Side-chain changes in a nanobody against a rhodanese domain-containing protein

The target is a rhodanese domain-containing protein from Halobacteria.

Target sequence: MTLTVEPPESPDITNRGLPRALEPADSLEGTSDLRREELEGILRDGAWSEAFNEWAEYTDLDEAEYERIRDAGLFHELDFYWDPLEARLRFEVPTLPSALAEQTDLASKATTELTDLGHIVVERLEDGYVDWGEEGDSGDTWSEETFESG

Starting nanobody, numbered sequentially along the chain: EVQLVESGGGLVQAGGSLRLFCAASGFDFGNSLMAWLRQAPGKRREWVAYILPKGYARYADSVRDRFTISRDNAKNTVSLQMNSLKPEDTAIYFCAAGPFNPGYSGSRVGDYDHWGQGTQVTVSS

Computed backbone of the complex, before any changes:
Amino acid sequence: MTLTVEPPESPDITNRGLPRALEPADSLEGTSDLRREELEGILRDGAWSEAFNEWAEYTDLDEAEYERIRDAGLFHELDFYWDPLEARLRFEVPTLPSALAEQTDLASKATTELTDLGHIVVERLEDGYVDWGEEGDSGDTWSEETFESG
Amino acid sequence: EVQLVESGGGLVQAGGSLRLFCAASGFDFGNSLMAWLRQAPGKRREWVAYILPKGYARYADSVRDRFTISRDNAKNTVSLQMNSLKPEDTAIYFCAAGPFNPGYSGSRVGDYDHWGQGTQVTVSS
């Protein structure tokens, strides 16, 4: 069932703390830029709205479930960042508030649906991020620079 | 324990169609990232398409508009409908499964933990 709603506000990711996946912080002391300002710009420039609208075509949430998740601030609390250790974009789903977490069916849906949306947003960010092209120019797209053998 | 078994490959003439199937078992299929990747003779394995648990799909540029990935979470199957086949689509096609976790894009070979043995697709001109 397609959800027909206006996309919520894009997340404000520049004011976030260290992502859970990057603990301990020792490895990041000299390179603490998670590139959130750049990513926020892409989100606001259309990537958020496009990803949300695609996600809304696939979601199992009905409008009431969507509104409860939205009103809990969970779309706004999605986080997106560059992982300098793995050299890729990543995201985090926020911890559910207690009132929502106690509703087992809705809590499970919220976690799954926010994870779906996060994947779609990351794909939109990767398209824009690759176009930033700051890695130099030779062989980048050919080599799939993240690995050589499978 | 974990098994991914591909089928539906074969010989087809250019411009033809094939539908590949992947039967999955031994893991939480409904919460996994599922994909098709391929390896042409003498080439590295490359991503073709992936599909999220709820059905959002992405495609490599070379197959966009010609291939359609789909999944059936009730039957634990993934399929790839391949239309308008070209000789350059000749490859072994692999079904793959990876984690549905934050930070995985799905378009990298390294995003997948489990692989089938592959099914050959040969497109003749």

Every structure and every change in binding here is a computed prediction, not a laboratory measurement.

1. We begin with L52→I in the binder's CDR2. Predicted verdict: a large loss. In the parent sequence, our best design so far, L52 rests against the target's H119; with isoleucine, the binder finds no reliable placement. The two side chains are equal in size and similarly hydrophobic, so the likely issue is shape, since isoleucine branches right next to the backbone. We keep leucine.

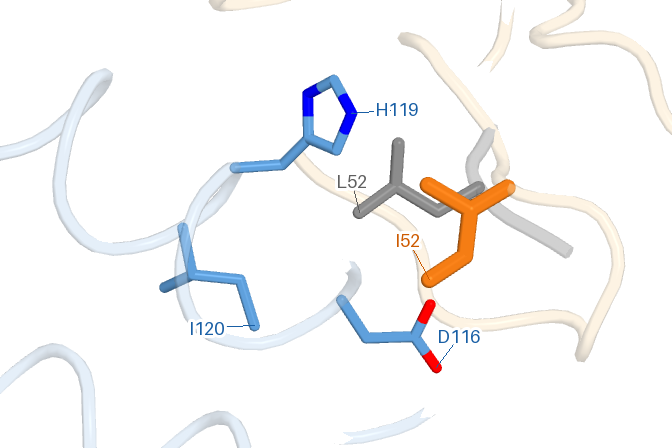
L52→I, with the old side chain in gray, the new one in orange, and target residues D116, H119 and I120 in blue. These views use one predicted model apiece and draw its polar contacts as dashes; the description keeps to bonds found in a majority of the models.

2. There is reason to expect that K54→Y in CDR2, together with N101→H in CDR3, makes binding much weaker. In the parent sequence, K54 forms a salt bridge with target D60, and N101 has a backbone hydrogen bond with target H119. The variant has no dependable pose. Removing a positive charge beside an aspartate is a plausible cost, but we cannot separate the two changes, and both are dropped.

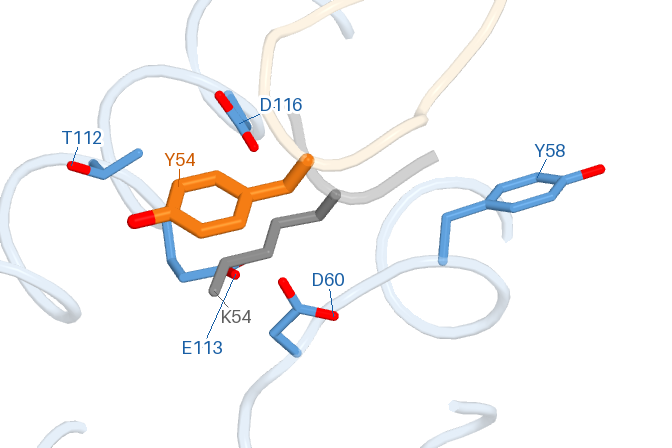
K54→Y, shown with target residues Y58, D60, T112, E113 and D116.

3. Bottom line on G55→L with V109→T: poorer predicted binding. Binder G55 only grazes target Y58, while V109 makes no consistent contact, and the variant cannot be placed with confidence. The contacts do not explain this result. Glycine may allow a turn in CDR2 that leucine resists, although either change could be responsible. The parent sequence stands.

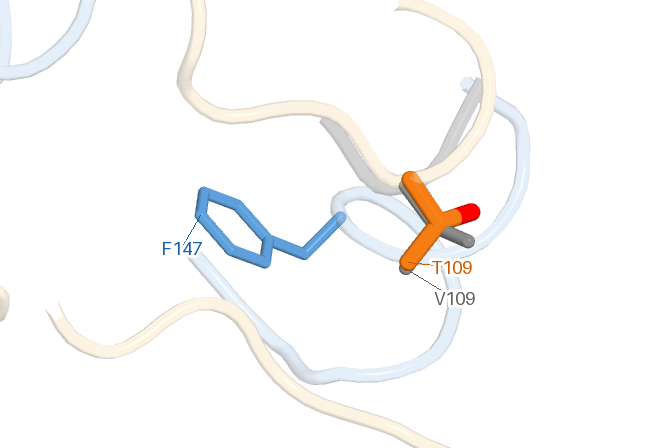
V109→T, shown with target residue F147.

4. Introducing N101→S into the binder leaves its predicted affinity about the same. The binder shifts on the target, yet serine retains the backbone hydrogen bond with target H119. A bond made through the backbone need not depend on a particular side chain, which may be why another small polar residue serves. With no advantage to serine, we stay with asparagine.

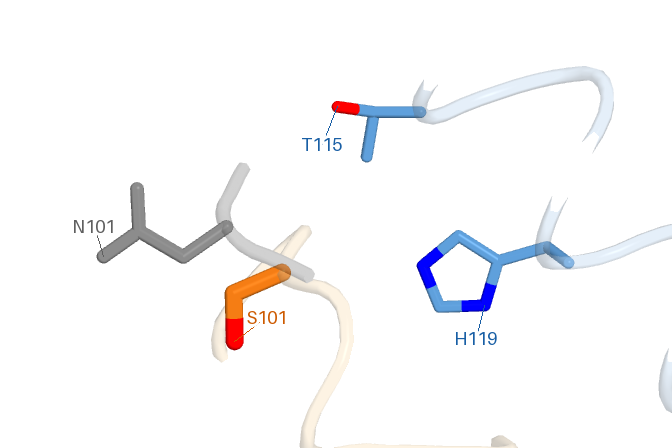
N101→S beside target residues T115 and H119.

5. Next we take Y56→F. Computed verdict: neutral. Without its hydroxyl, the ring still lies against target E54, Y58 and I120. Elsewhere the pose adjusts and contacts are traded: for example, binder R64 gains a salt bridge with target E123, while binder R58 loses its bridge with target D127. The ring appears to matter more than the hydroxyl. Tyrosine stays.

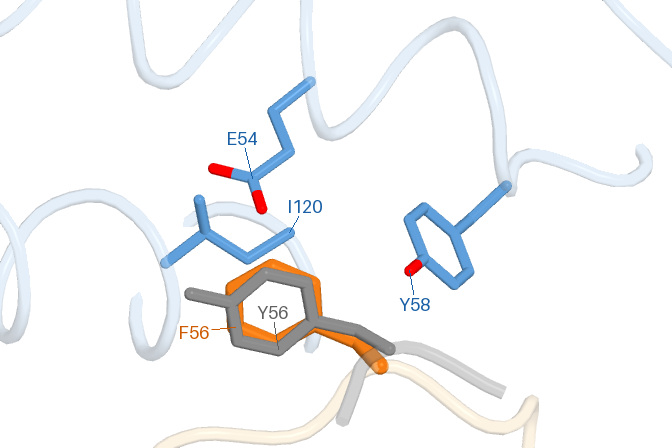
Y56→F among target residues E54, Y58 and I120.

6. We have reason to expect that G103→P makes binding weaker. This CDR3 glycine sits lightly against the target stretch from R88 to F91, which is largely strand, and the proline version yields no convincing complex. Proline restricts the backbone and removes its amide hydrogen, so the loop may no longer take the shape this surface requires. We set it aside.

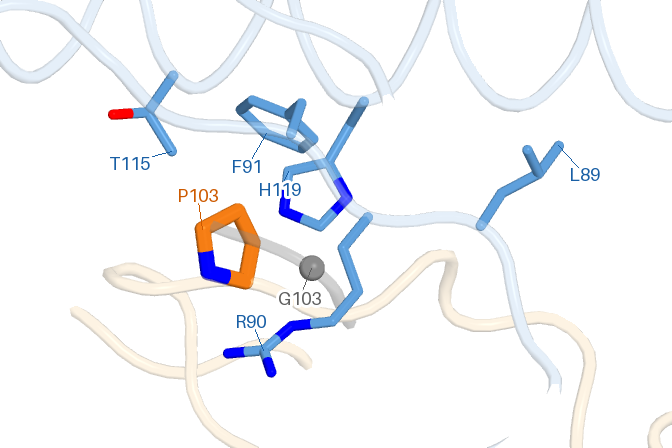
G103→P, shown with target residues L89, R90, F91, T115 and H119.

7. The bottom line on L52→R is poorer modelled binding. Leucine's packing against target H119 gives way to an uncertain pose. Arginine might seem suited to a target helix carrying D116 and E123, but the result suggests that this particular spot prefers a compact nonpolar group to a long, charged one. The parent sequence is unchanged.

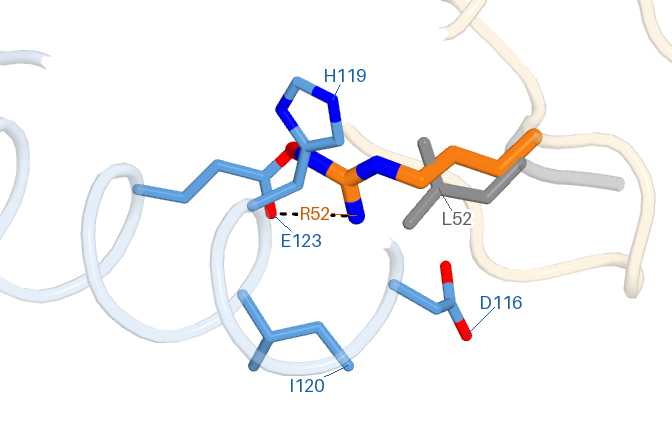
L52→R beside target residues D116, H119, I120 and E123.

8. Introducing G103→N leaves the expected affinity essentially where it is. Asparagine makes a hydrogen bond to target R90, which glycine only brushes. However, the binder moves, losing the hydrogen bonds from its Y50 to target E123 and from its N101 to target H119, along with the salt bridge from its R58 to target D127. Gain and losses may simply cancel, and we do not adopt the change.

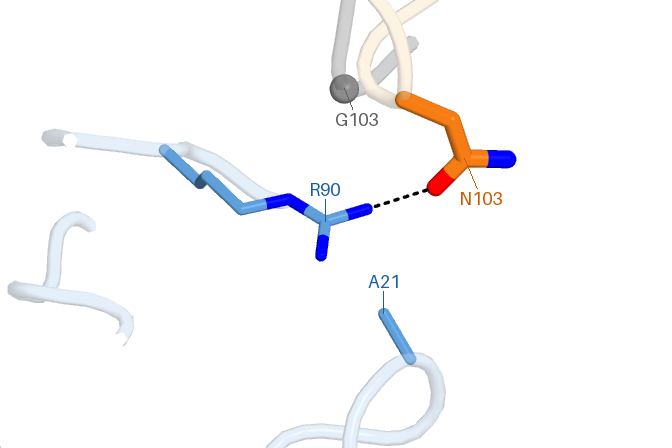
G103→N near target A21 and R90, with the old binder laid onto the new pose.

9. Now consider L52→A. Predicted verdict: a loss. Alanine cuts away most of the side chain that meets target H119, and no trustworthy pose emerges. Being nonpolar is apparently not enough here; a lone methyl group probably cannot reach the histidine ring. Leucine remains.

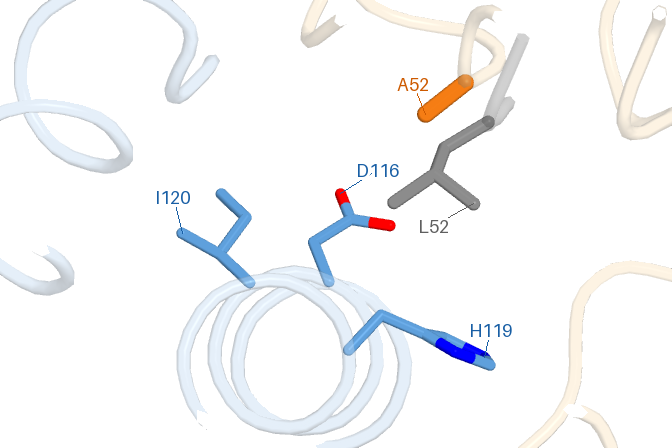
L52→A, shown with target residues D116, H119 and I120.

10. There is reason to expect that Y104→D makes binding stronger. The binder's tyrosine contributes a backbone hydrogen bond with target H119. Aspartate preserves that bond and adds a salt bridge with target R88. Although the target is acidic overall, R88 offers a local positive charge, and pairing with it probably accounts for the gain. D104 enters the parent sequence.

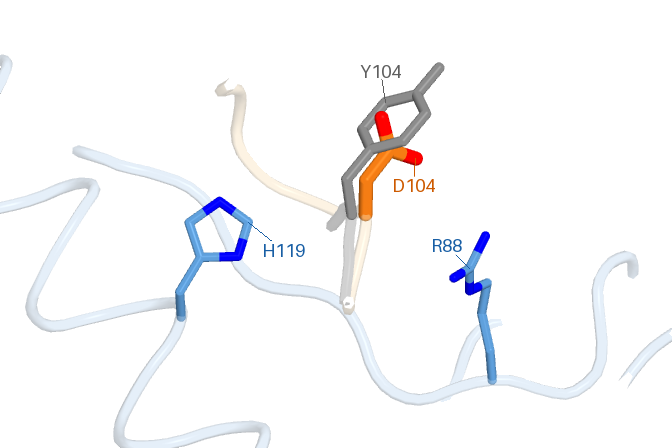
Y104→D with target residues R88 and H119.

11. Bottom line on D104→I: poorer computed binding. The backbone hydrogen bond with target H119 survives, but isoleucine cannot form the salt bridge with target R88. The pose also moves, and binder R108 loses its hydrogen bond to the backbone of target A87. Tyrosine, aspartate and isoleucine all make the H119 bond, which points to charge as aspartate's advantage. We keep D104.

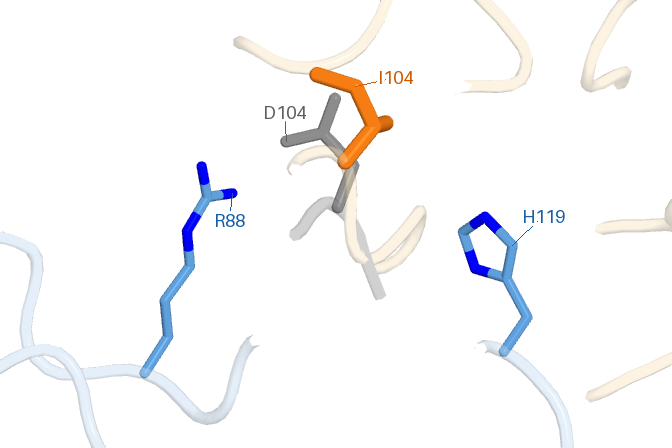
D104→I with target residues R88 and H119.

12. Introducing Y56→V sharply decreases the predicted affinity. In the current parent sequence, Y56 lies across target E54, Y58 and I120 and hydrogen-bonds to target E123. With valine, the placement of the binder becomes unreliable. Since phenylalanine is tolerated in step 5, the likelier cost is the broad ring, whose surface a short, branched side chain cannot replace. Tyrosine is retained.

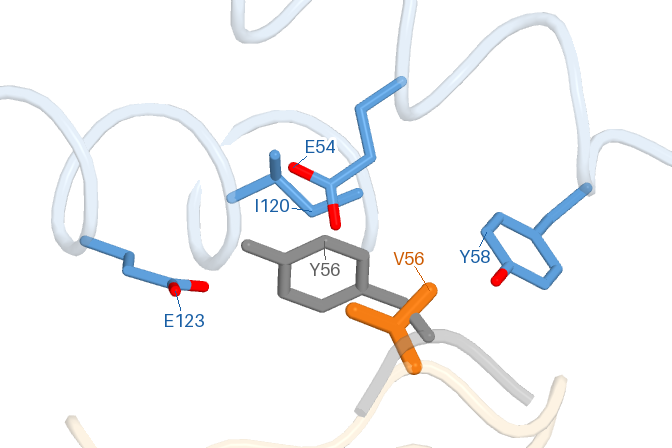
Y56→V among target residues E54, Y58, I120 and E123.

13. We turn to R108→F in CDR3. Modelled verdict: a large loss. Binder R108 lies against target R88, a like charge, so replacing it could look attractive. But it also hydrogen-bonds to the backbone of target E86 and A87, which a phenyl ring cannot do. Those bonds may outweigh any repulsion, though the variant gives no firm pose to check. Arginine stays.

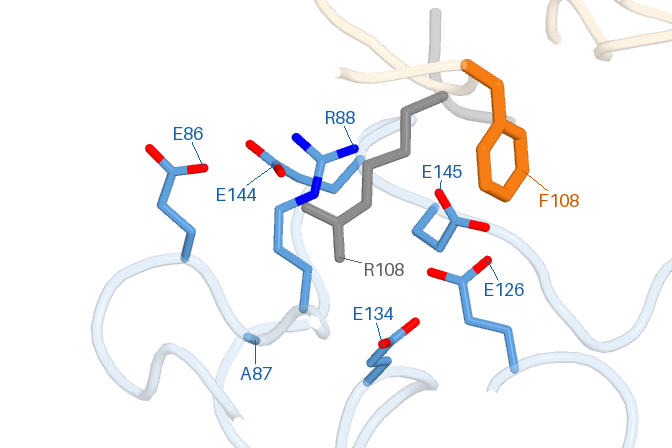
R108→F near target E86, A87 and R88, with the variant laid onto the earlier design's pose.

14. We can expect K54→P combined with S105→N to make binding much weaker. In the parent sequence, K54 touches target D60 and E113 and forms a salt bridge with the former, while S105 hydrogen-bonds to target R88. The variant settles into no clear arrangement. As in step 2, the lysine's charge is gone, and proline may also distort CDR2, but the accompanying change again prevents us from assigning blame. Neither is kept.

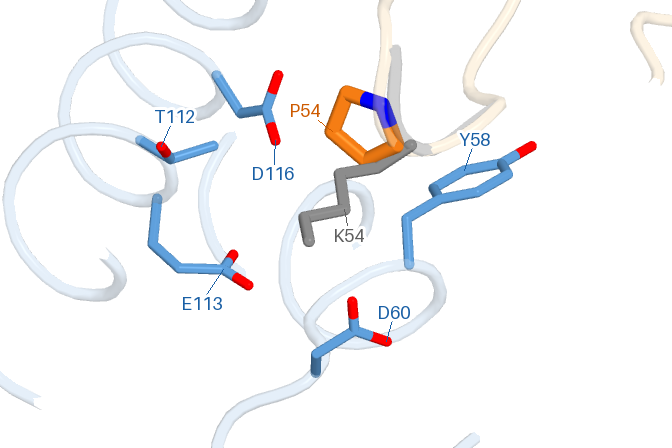
K54→P near target Y58, D60 and E113, with the variant laid onto the earlier design's pose.

15. Bottom line on G103→F: greatly improved predicted binding. Where glycine makes only glancing contact, phenylalanine packs against target A21 and R90 and has a backbone hydrogen bond with R90. The pose shifts, bringing binder Y56 against target E123 and into a hydrogen bond with target R124. Meanwhile binder K54 stops packing against target D60, and binder D104 loses its salt bridge with target R88. Covering unused surface with a ring seems to more than repay those losses. F103 joins D104 in the parent sequence.

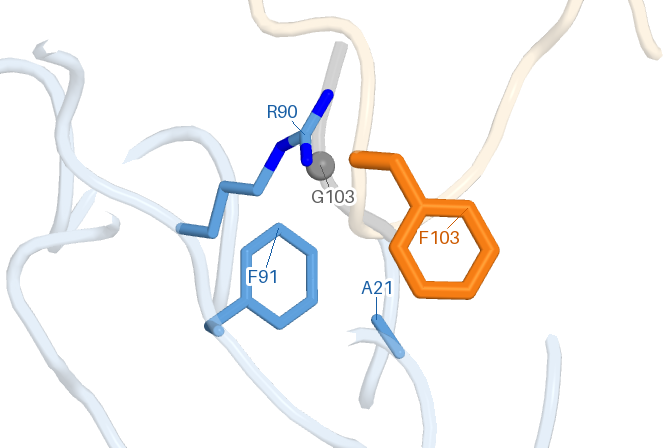
G103→F with target residues A21, R90 and F91.

16. Introducing F103→Y together with S107→K increases the predicted affinity. Binder S107 scarcely reaches target E126, whereas lysine forms salt bridges with both E123 and E126, a natural match for this acidic helix. Y103 gives up phenylalanine's packing but has backbone hydrogen bonds with target R88 and R90. As the pose adjusts, binder F100 and P102 gain packing against target T112 and V93 respectively, and binder Y50 replaces Y56 in hydrogen-bonding to target E123. Binder Y56 also loses its bond to target R124, and binder R58 its bridge with target E126. Neither change is tested alone, so credit goes to the pair, and both are carried forward.

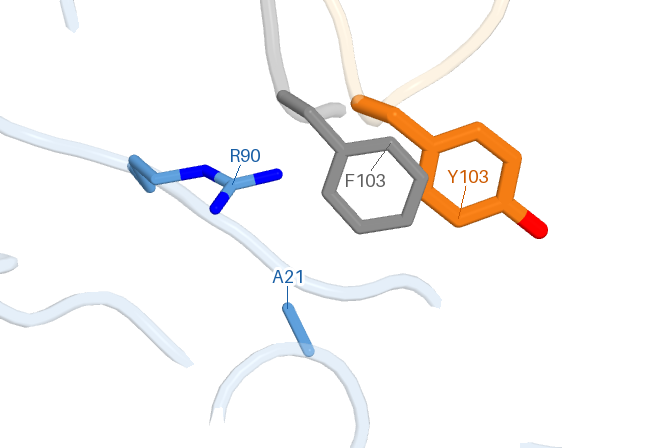
F103→Y with target residues A21 and R90.

17. Here we take L52→V with G55→T. Computed verdict: a large loss. Valine lacks leucine's contact with target H119 and only skims target D116, while threonine makes no lasting contact where glycine grazes target Y58. The binder shifts, losing the hydrogen bond from its Y50 to target E123 and the packing of its K54 and Y56 against target Y58 and E54 respectively. Valine branches next to the backbone, like isoleucine in step 1, but losing the glycine may matter too. We keep neither change.

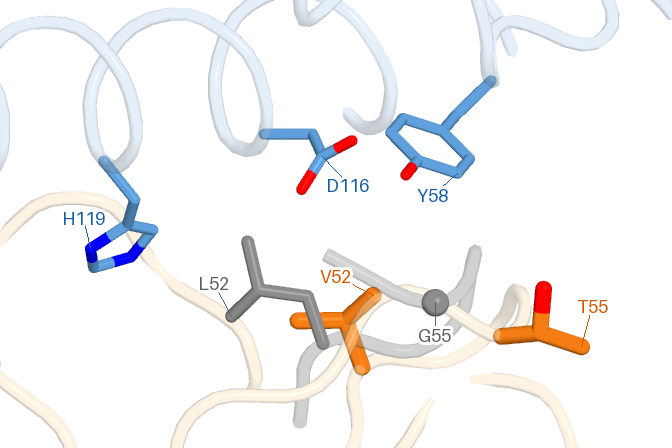
L52→V and G55→T with target residues Y58, D116 and H119.

18. There is reason to expect that Y56→L with P102→F makes binding far weaker. Leucine still meets target Y58 and I120, but no longer E54 or E123. Binder P102 nestles against target F91, V93 and T115, whereas phenylalanine lies against A21, R90 and E92 instead. The shifted pose brings new contacts, such as binder L33 against target H119, but breaks the salt bridges from binder K54 to target E113 and from binder R58 to target D127. Either change could be spoiling the fit, and both are dropped.

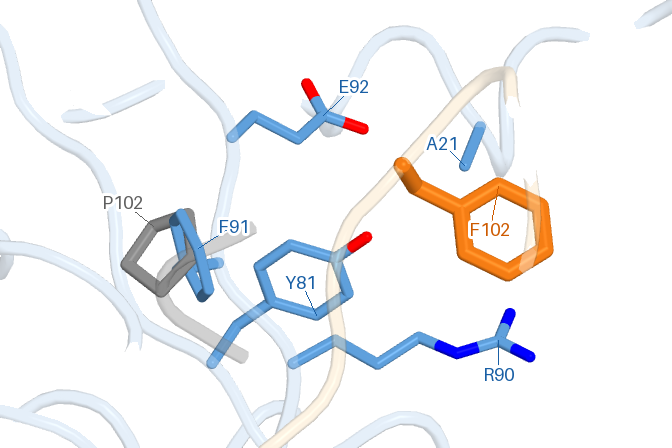
P102→F near target A21, R90, F91 and E92, with the old binder laid onto the new pose.

The best design overall comes from step 16. It carries G103→Y, Y104→D and S107→K, all in CDR3, and is predicted to bind far better than the start, with a confidently modelled interface.

Its sequence is: EVQLVESGGGLVQAGGSLRLFCAASGFDFGNSLMAWLRQAPGKRREWVAYILPKGYARYADSVRDRFTISRDNAKNTVSLQMNSLKPEDTAIYFCAAGPFNPYDSGKRVGDYDHWGQGTQVTVSS

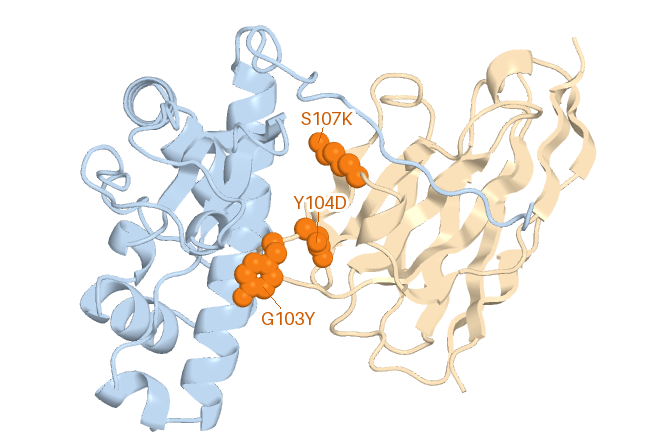
The whole final complex, with the target in pale blue, the binder in pale orange, and side chains that differ from the start as orange spheres.

So what does this target want from a binder? In CDR2, the predictions favor leucine at 52 against target H119 and an aromatic ring at 56 across target E54, Y58 and I120. Around that packing, the favored design meets the target's acids with polar and positive side chains: binder Y50 with target E123, K54 with target D60 and E113, and R58 with target E123 and D127.

In CDR3, binder F100 and P102 supply nonpolar packing around target T115, and either asparagine or serine serves at 101. The predictions favor an aromatic residue at 103 beside target R90, arginine at 108 near target E86, and, in combination with Y103, lysine at 107 facing target E123 and E126. Aspartate is the preferred residue of those tried at 104, although its bridge with target R88 does not persist in the final pose.

The predictions argue against isoleucine, alanine or arginine at binder position 52, valine at 56, proline at 103 and phenylalanine at 108. Replacing the binder's K54, G55 or P102 also looks risky, but that warning rests only on paired changes.